# Fitting a minibinder to a putative pre-16S rRNA nuclease

How can a binder cover a nonpolar patch while accommodating the charged and polar groups around it? This site on the putative pre-16S rRNA nuclease of a candidate division WWE3 bacterium offers both kinds of surface, and burying a polar group without a partner generally costs energy.

Target sequence: MPDKSRKDETLLGIDYGEANIGVALGRNGIATPVQIVSGKNSATAINELARISIENKVDKFILGLPLDHYGKETKQSLAVRAFAKLLKIRTKKPVEFQDENGTSIEALEQSIEMGIPMKKRNMKDHLSAALILRHYYSEKKVSS

Starting binder, 72 residues: DDDEDDDEREDLREALAILFYMRLRYNEENGMSREAALRPVVEELEMFMRLHDRIRDVARELKEEFEEMMDQ

Predicted starting complex, target first:
Amino acid sequence: MPDKSRKDETLLGIDYGEANIGVALGRNGIATPVQIVSGKNSATAINELARISIENKVDKFILGLPLDHYGKETKQSLAVRAFAKLLKIRTKKPVEFQDENGTSIEALEQSIEMGIPMKKRNMKDHLSAALILRHYYSEKKVSS
Amino acid sequence: DDDEDDDEREDLREALAILFYMRLRYNEENGMSREAALRPVVEELEMFMRLHDRIRDVARELKEEFEEMMDQ
């Protein structure tokens, strides 16, 4: 039976952080880094994300959920969940989480697969938000 | 069975508390005195009061709690 979600759903990938929030756009299964938003004031950040979502006709937010290596909540994952609730109220758009299972560890694994030394990685930019979306798309193609 | 507004309000209060107690801790770890650390938290909660009508009352209540902490 075909999936009735056949139209092009526009996603906004969010890599939440206290200092910086990475933003990426997902369309047609393609993830594109867009920008970095300041995380130092959550109300301002939420208003900026609301503006970006309207400008890009975003249907849904995908937030990276940085659980620890064992899949347990961290201080950061609890902050992400709290941020998501406020974002959902402000924007009236659905929010889903993408489990990151220790994002630094996964970034290391991808560096090893590509033969890139760990110290050449920049983990503070909007590329992390694009990785969140790529993982989201990958999981939707296969039943996890 | 449609009286879920109290649960949503409690969930929202918890969300704001998580974010703002983390902000307070962050400020204190950066060397601010208790009063100096609380002031930006109160100011940020004032912004949340203007963010959305559903957030306003909960943000006000939490702001008052942090203001009481400043008076001690």
């Amino acid at each position: 039976m075909p999936d009735k979600s056949r139209k092009d759903e526009t996603l906004l990938g969010i890599d939440y952080g206290e200092a910086n929030i990475g933003v990426a756009l997902g369309r047609n299964g393609i993830a594109t880094p867009v920008q970095i938003v300041s995380g130092k004031n959550s109300a301002t950040a939420i208003n900026e994300l609301a503006r970006i979502s309207i400008e890009n006709k975003v249907d849904k937010f995908i937030l990276g959920l940085p659980l620890d290596h064992y899949g347990k909540e961290t201080k950061q994952s609890l902050a992400v969940r709290a941020f998501a609730k406020l974002l959902k109220i402000r924007t009236k758009k659905p929010v889903e989480f993408q489990d990151e299972n220790g994002t630094s560890i996964e970034a290391l694994e991808q560096s090893i697969e590509m033969g890139i030394p760990m110290k050449k990685r920049n983990m503070k930019d909007h590329l992390s938000a694009a990785l969140i979306l790529r993982h989201y798309y990958s999981e939707k193609k296969v039943s996890s | 069975d449609d009286d879920e507004d109290d649960d949503e309000r409690e969930d929202l209060r918890e969300a704001l508390a998580i974010l703002f107690y983390m902000r307070l801790r962050y400020n204190e770890e950066n060397g601010m005195s208790r009063e100096a650390a609380l002031r930006p938290v109160v100011e940020e909660l004032e912004m949340f009061m203007r963010l959305h009508d559903r957030i306003r009352d909960v943000a006000r209540e939490l702001k008052e709690e942090f203001e009481e902490m400043m008076d001690q």

At the start, binder helix 1 lies against target A79, A82, K85, L86 and I89, while helix 2 meets target N41, S42, A43 and I46. All structures and outcomes here are computed predictions, and none is measured experimentally. Every substitution is in the binder, and each trial is built on and compared with the reference, the best design so far.

## Trial 1

How does L12A+M22H, in helix 1, compare with the start?

Result: It ranks better and becomes the reference. Binder A12 only grazes target L86 and I89, which leucine covers, and H22 gives up methionine's contact with target A79. Binder E8 now reaches target I89, A15 reaches target L86, and E14 forms a salt bridge with target K85, although binder R23 and L51 lose some contacts. The helix may settle differently, but neither substitution can be credited alone.

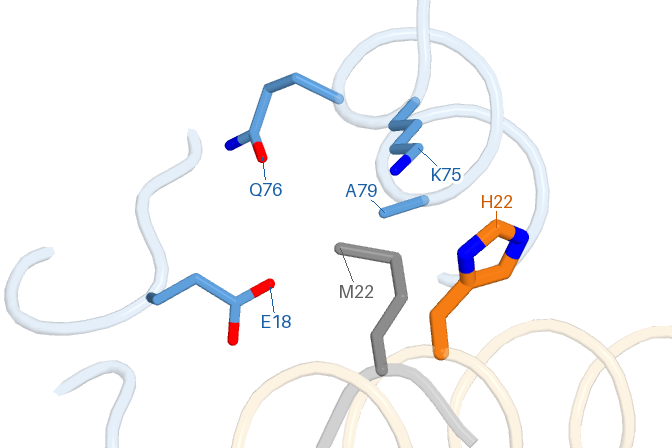
M22H near target E18, K75, Q76 and A79, with the old side chain gray, the new one orange and target residues blue. Dashes in these pictures mark polar contacts in a single prediction; only those that persist from model to model count as bonds in the text.

## Trial 2

What does L51Y do in helix 2?

Result: It scores below the reference and is dropped. Leucine rests against target N47, whereas tyrosine only brushes target R90, and binder M47 loses contact with target A43. The larger ring may fit this edge less well.

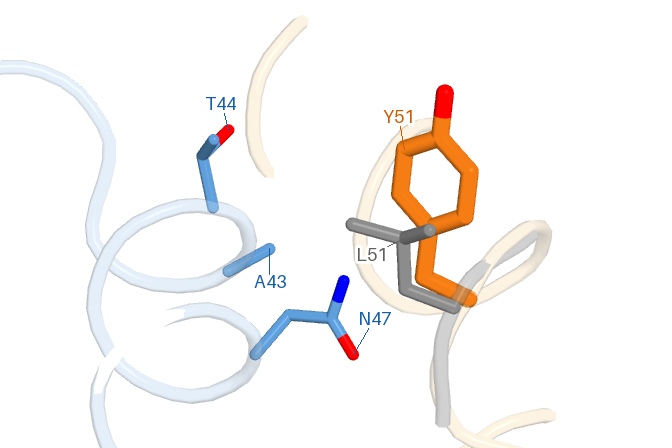
L51Y beside target A43, T44 and N47.

## Trial 3

What happens when R23M removes a charge from helix 1?

Result: The design ranks about the same, so the reference stays. Arginine's salt bridge with target E18 and hydrogen bond to target S42 disappear, and methionine finds no lasting partner. These polar bonds may barely repay the cost of displacing water.

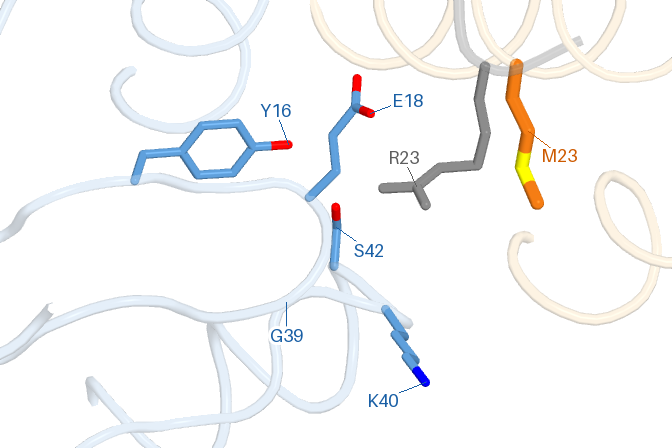
R23M near target E18, G39, K40 and S42.

## Trial 4

How does E44T, in helix 2, fare?

Result: It is predicted to stabilize the complex and is carried forward. Threonine keeps the contact with target N41 but loses glutamate's hydrogen bonds to target S42, while binder R23 gains packing against target E18. A short, neutral side chain may be cheaper to bury here than a carboxylate.

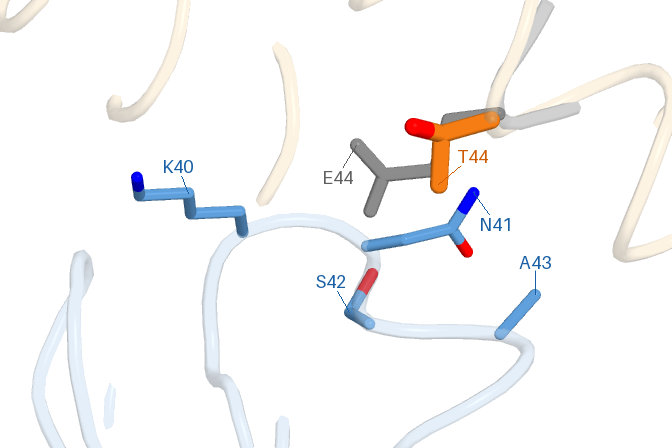
E44T beside target K40, N41, S42 and A43.

## Trial 5

Where does D6E+L51Y rank?

Result: It ranks about level with the reference and is not kept. Binder position 6, in helix 1, has no persistent target contact either way. Tyrosine loosens leucine's contacts with target T44 and N47, while binder H52 switches a hydrogen bond from target R90 to N47, possibly compensating.

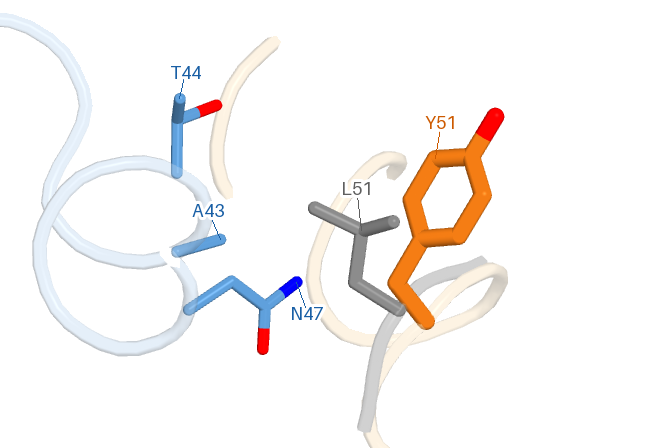
L51Y near target A43, T44 and N47.

## Trial 6

What follows from replacing two arginines with R23H+R54Q?

Result: The design ranks far worse and is discarded. Binder H23 hydrogen-bonds to target Y16 and S42, replacing arginine's bonds to the backbone of target E18 and G39. In the binder loop, Q54 loses a hydrogen bond to the backbone of target I89, and H52 lets go of target A43. Both regions change, so the cause cannot be isolated.

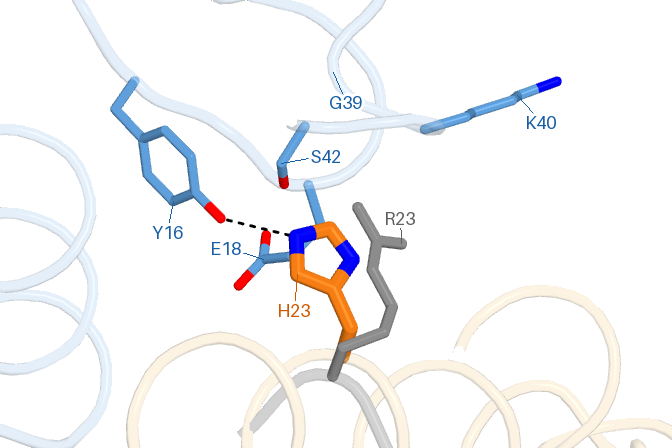
R23H among target Y16, E18, G39 and S42.

## Trial 7

How does helix 1 respond to E8F+A15L?

Result: The pair scores far below the reference and is rejected. Binder E8 normally touches target I89, and A15 nestles among target A82, K85 and L86, but the variant cannot be placed reliably. Leucine may overfill alanine's space, though E8F could also contribute.

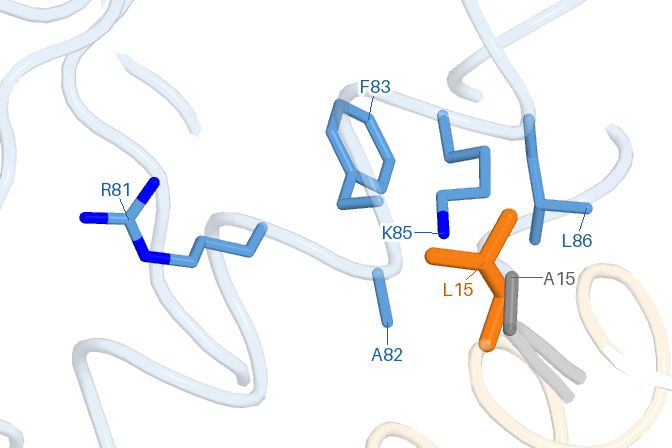
A15L, overlaid on the earlier design's pose, with target A82, K85 and L86.

## Trial 8

What is the effect of R23F+E29L, also in helix 1?

Result: It ranks far worse, and the reference stands. In the reference, binder R23 bonds to the backbone of target E18 and G39, and binder E29 skims target K75. Neither new side chain can hydrogen-bond, but without a dependable modelled arrangement the cause remains open.

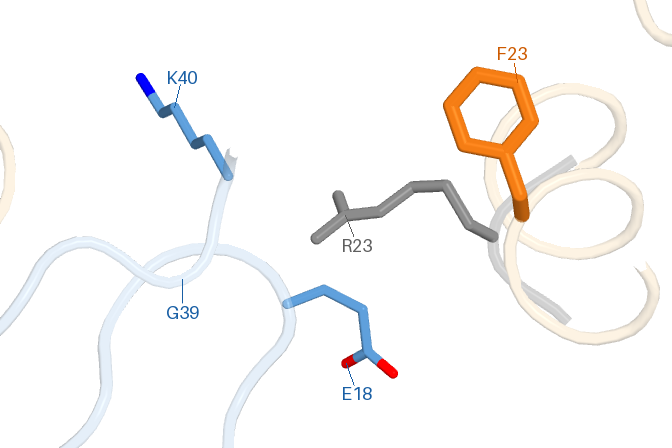
R23F, overlaid on the earlier design's pose, with target E18, G39 and K40.

## Trial 9

What does L19Q do in the middle of helix 1?

Result: It is predicted to destabilize the complex greatly and is dropped. Leucine lies against target F83, whereas the variant sits differently, with glutamine touching target I30 and R134 and bonding to the backbone of target A31. The original nonpolar spot probably cannot satisfy an amide.

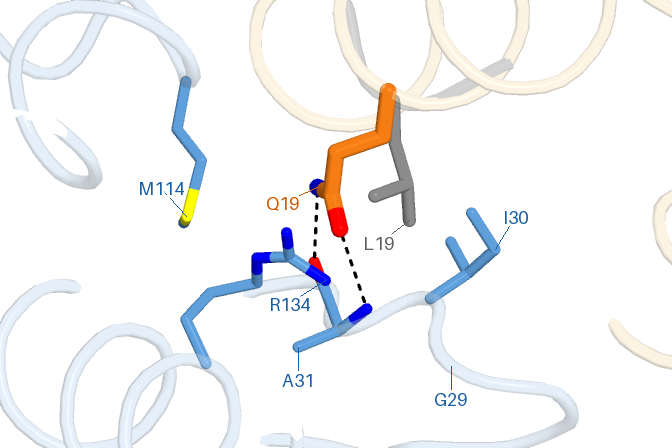
L19Q, with the old binder overlaid on the new pose, near target I30, A31 and R134.

## Trial 10

How does H22M+R54A compare with the reference?

Result: It ranks far worse and is set aside. In the current reference, binder H22 hydrogen-bonds to target E18 and Q76 and touches target K75 and A79. Methionine retains only the lysine contact. Binder A54 loses the backbone bond to target I89, and binder H52 again releases target A43. Either substitution could be responsible.

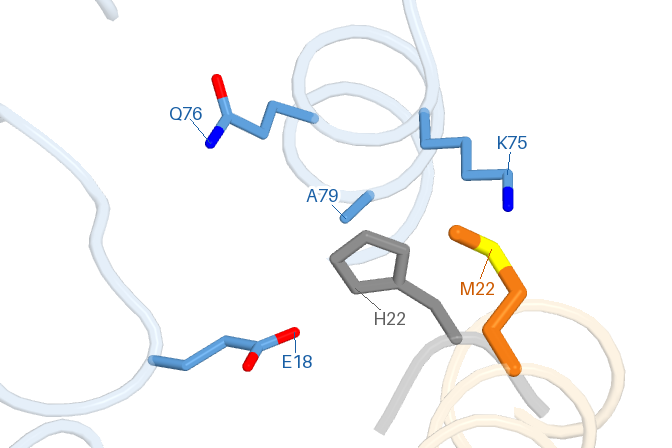
H22M near target E18, K75, Q76 and A79.

## Trial 11

What happens when L16V+E29S shortens two side chains in helix 1?

Result: The ranking is essentially unchanged, and the reference stays. Valine still reaches target L86, and serine loses only a glancing contact with target K75. Preserving the nonpolar contact seems sufficient.

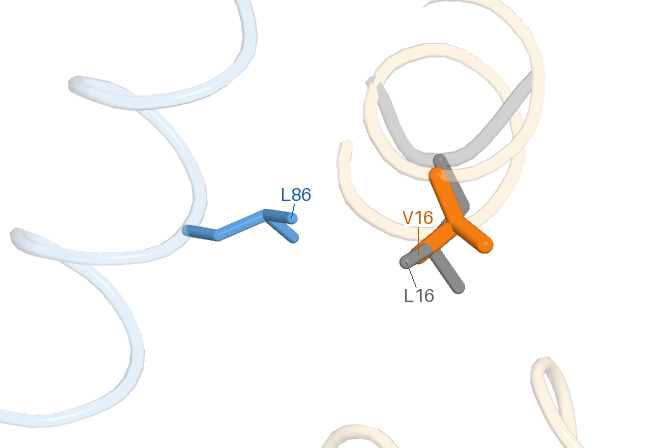
L16V beside target L86.

## Trial 12

Where does D11L+R23F, in helix 1, place the design?

Result: It scores far below the reference and is discarded. The pair replaces the charged partners of target K85 and E18 with nonpolar groups, and no reliable arrangement emerges. R23F is shared with trial 8, but neither trial tests it alone.

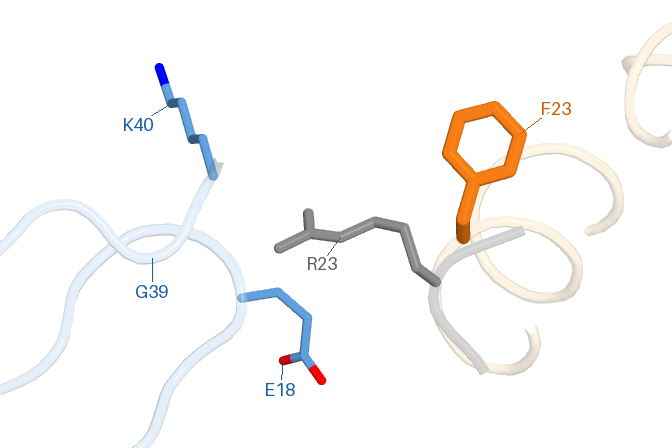
R23F near target E18, G39 and K40, with the variant superimposed on the earlier pose.

## Trial 13

How does F20G+M47D, spanning helices 1 and 2, fare?

Result: It scores above the reference and replaces it. Glycine removes a ring that only grazes target S42. Aspartate trades methionine's contacts with target A43 and T44 for a hydrogen bond to target N41, and binder L19 gains contact with target A82. An acid may suit the start of this target helix, though removing the ring could matter too.

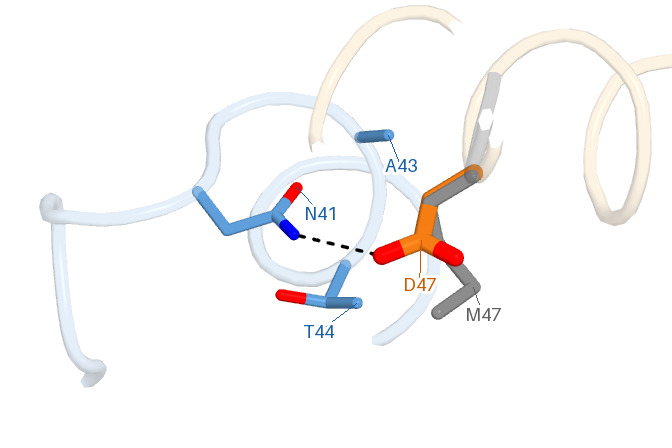
M47D beside target N41, A43 and T44.

## Trial 14

What does L51F do in this reference?

Result: It ranks about the same and is not adopted. Phenylalanine exchanges contacts with target T44 and N47 for a faint one with target R90, which loses its hydrogen bond to binder H52. These contacts appear dispensable here.

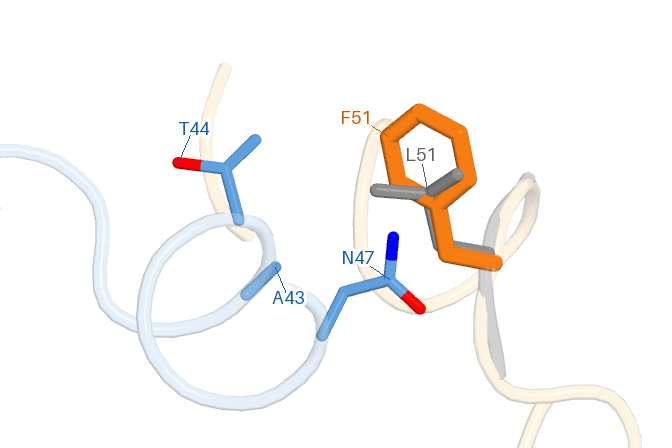
L51F near target A43, T44 and N47.

## Trial 15

What follows from A15I+D47E?

Result: The pair is predicted to destabilize the complex greatly and is rejected. The binder's placement becomes uncertain. Isoleucine may crowd target A82, K85 and L86, while the longer glutamate may miss aspartate's bond to target N41.

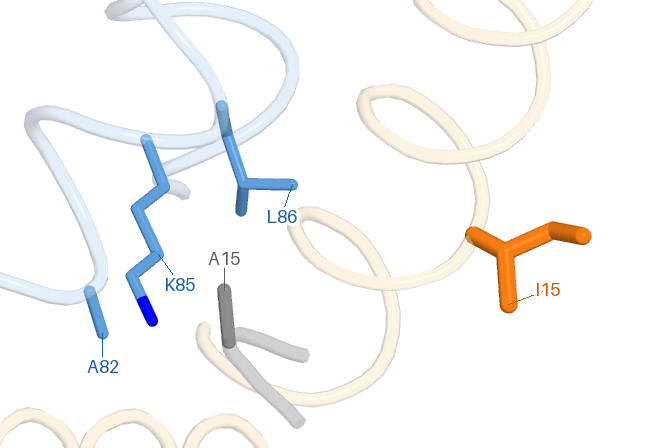
A15I, overlaid on the earlier design's pose, with target A82, K85 and L86.

## Trial 16

How does R23F+E68A rank?

Result: It comes out about even, so the reference stays. Phenylalanine lacks arginine's hydrogen bonds but still lies against target E18 and K40. Binder position 68, in helix 3, has no lasting target contact. R23F is thus tolerated here, and the earlier losses may reflect its companion substitutions or the older reference.

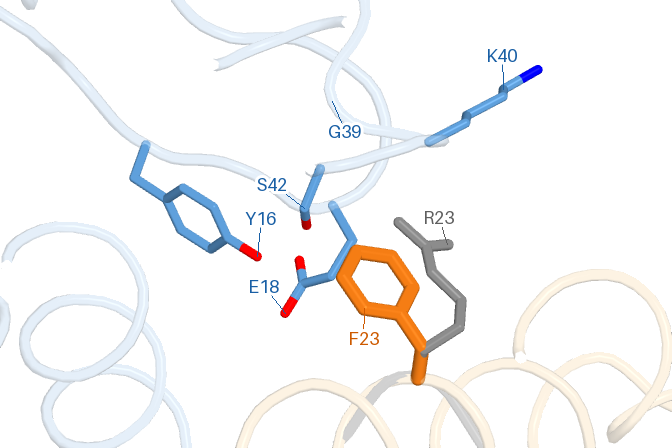
R23F among target Y16, E18, G39 and K40.

## Trial 17

What does F48Y+R54N do to helix 2 and the loop?

Result: It scores about level and is not kept. Tyrosine retains contacts with target S42, A43 and L86, loses target I46, and adds a hydrogen bond to the serine. Asparagine removes a positive charge near target K92. Binder R54 already lacks its bond to target I89 in this reference, which may make it easier to replace.

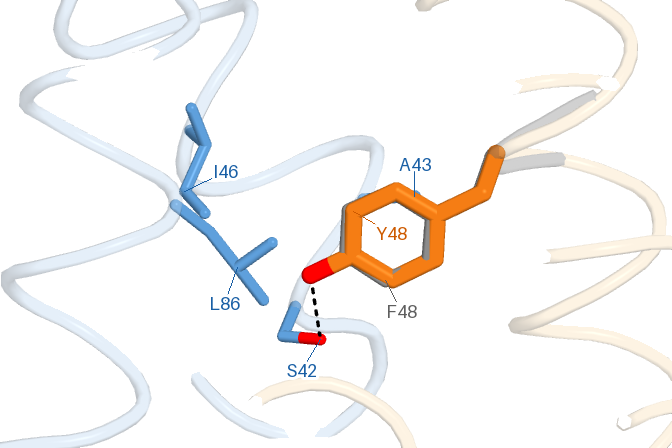
F48Y among target S42, A43, I46 and L86.

## Trial 18

How does the loop substitution H52Y fare?

Result: The ranking hardly moves, and histidine stays. Both rings contact target A43, I46 and R90 and bond to the alanine's backbone. Tyrosine swaps a hydrogen bond to target R90 for one to the backbone of target N47, apparently an even trade.

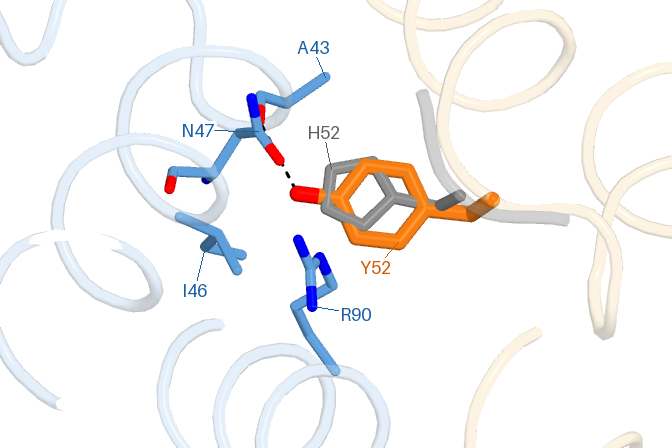
H52Y among target A43, I46, N47 and R90.

## Trial 19

What is the effect of A15V+F48I?

Result: It ranks far worse and is dropped. No trustworthy arrangement is found. Valine may crowd the space beside target A82, K85 and L86, and isoleucine may fail to span target S42, A43, I46 and L86 as the ring does. The two effects cannot be separated.

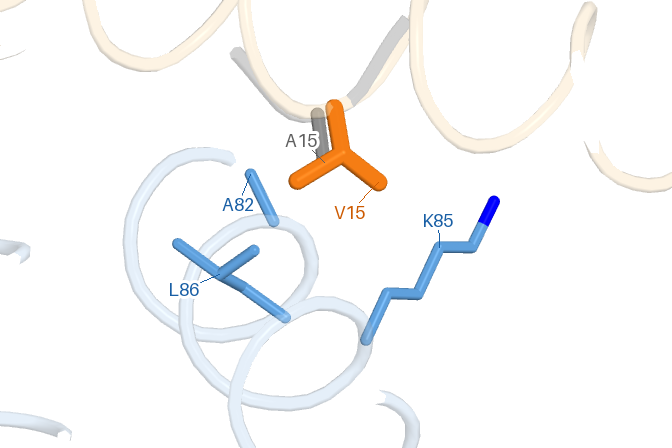
A15V beside target A82, K85 and L86.

## What this target wants from a binder

The best design comes from trial 13. It carries L12A+F20G+M22H+E44T+M47D, ranks far better than the start, and has a confidently predicted interface.

Final sequence: DDDEDDDEREDAREALAILGYHRLRYNEENGMSREAALRPVVETLEDFMRLHDRIRDVARELKEEFEEMMDQ

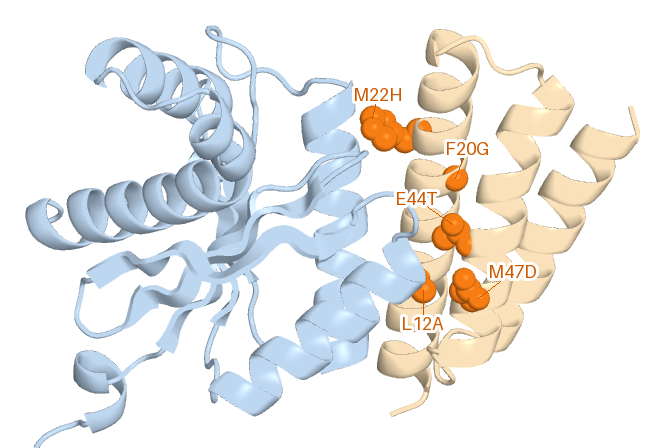
The final complex, with the target pale blue, the binder pale orange and side chains that differ from the start as orange spheres.

The predictions favor a nonpolar center, with binder A15, L16, I18 and L19 covering target A79, A82, F83 and L86. An aromatic ring at binder position 48 links target L86 to the helix bearing target S42 and A43. Binder position 19 should stay nonpolar, and position 15 probably needs to stay small: every enlargement ranks far worse, though always alongside another substitution.

Around this center, the predictions favor compact polar residues, with binder T44 and D47 beside target N41. Binder H22 and R23 engage target E18, binder E14 pairs with target K85, and a hydrogen-bonding ring at binder position 52 meets target A43. Binder position 16 accepts valine, while aromatic rings at position 51 bring no gain.

The changes to avoid are an amide at binder position 19, bulk at position 15, and replacing H22 or R23 together with R54. Hydrogen bonds alone are a poor guide, since E44T gives some up and still ranks better.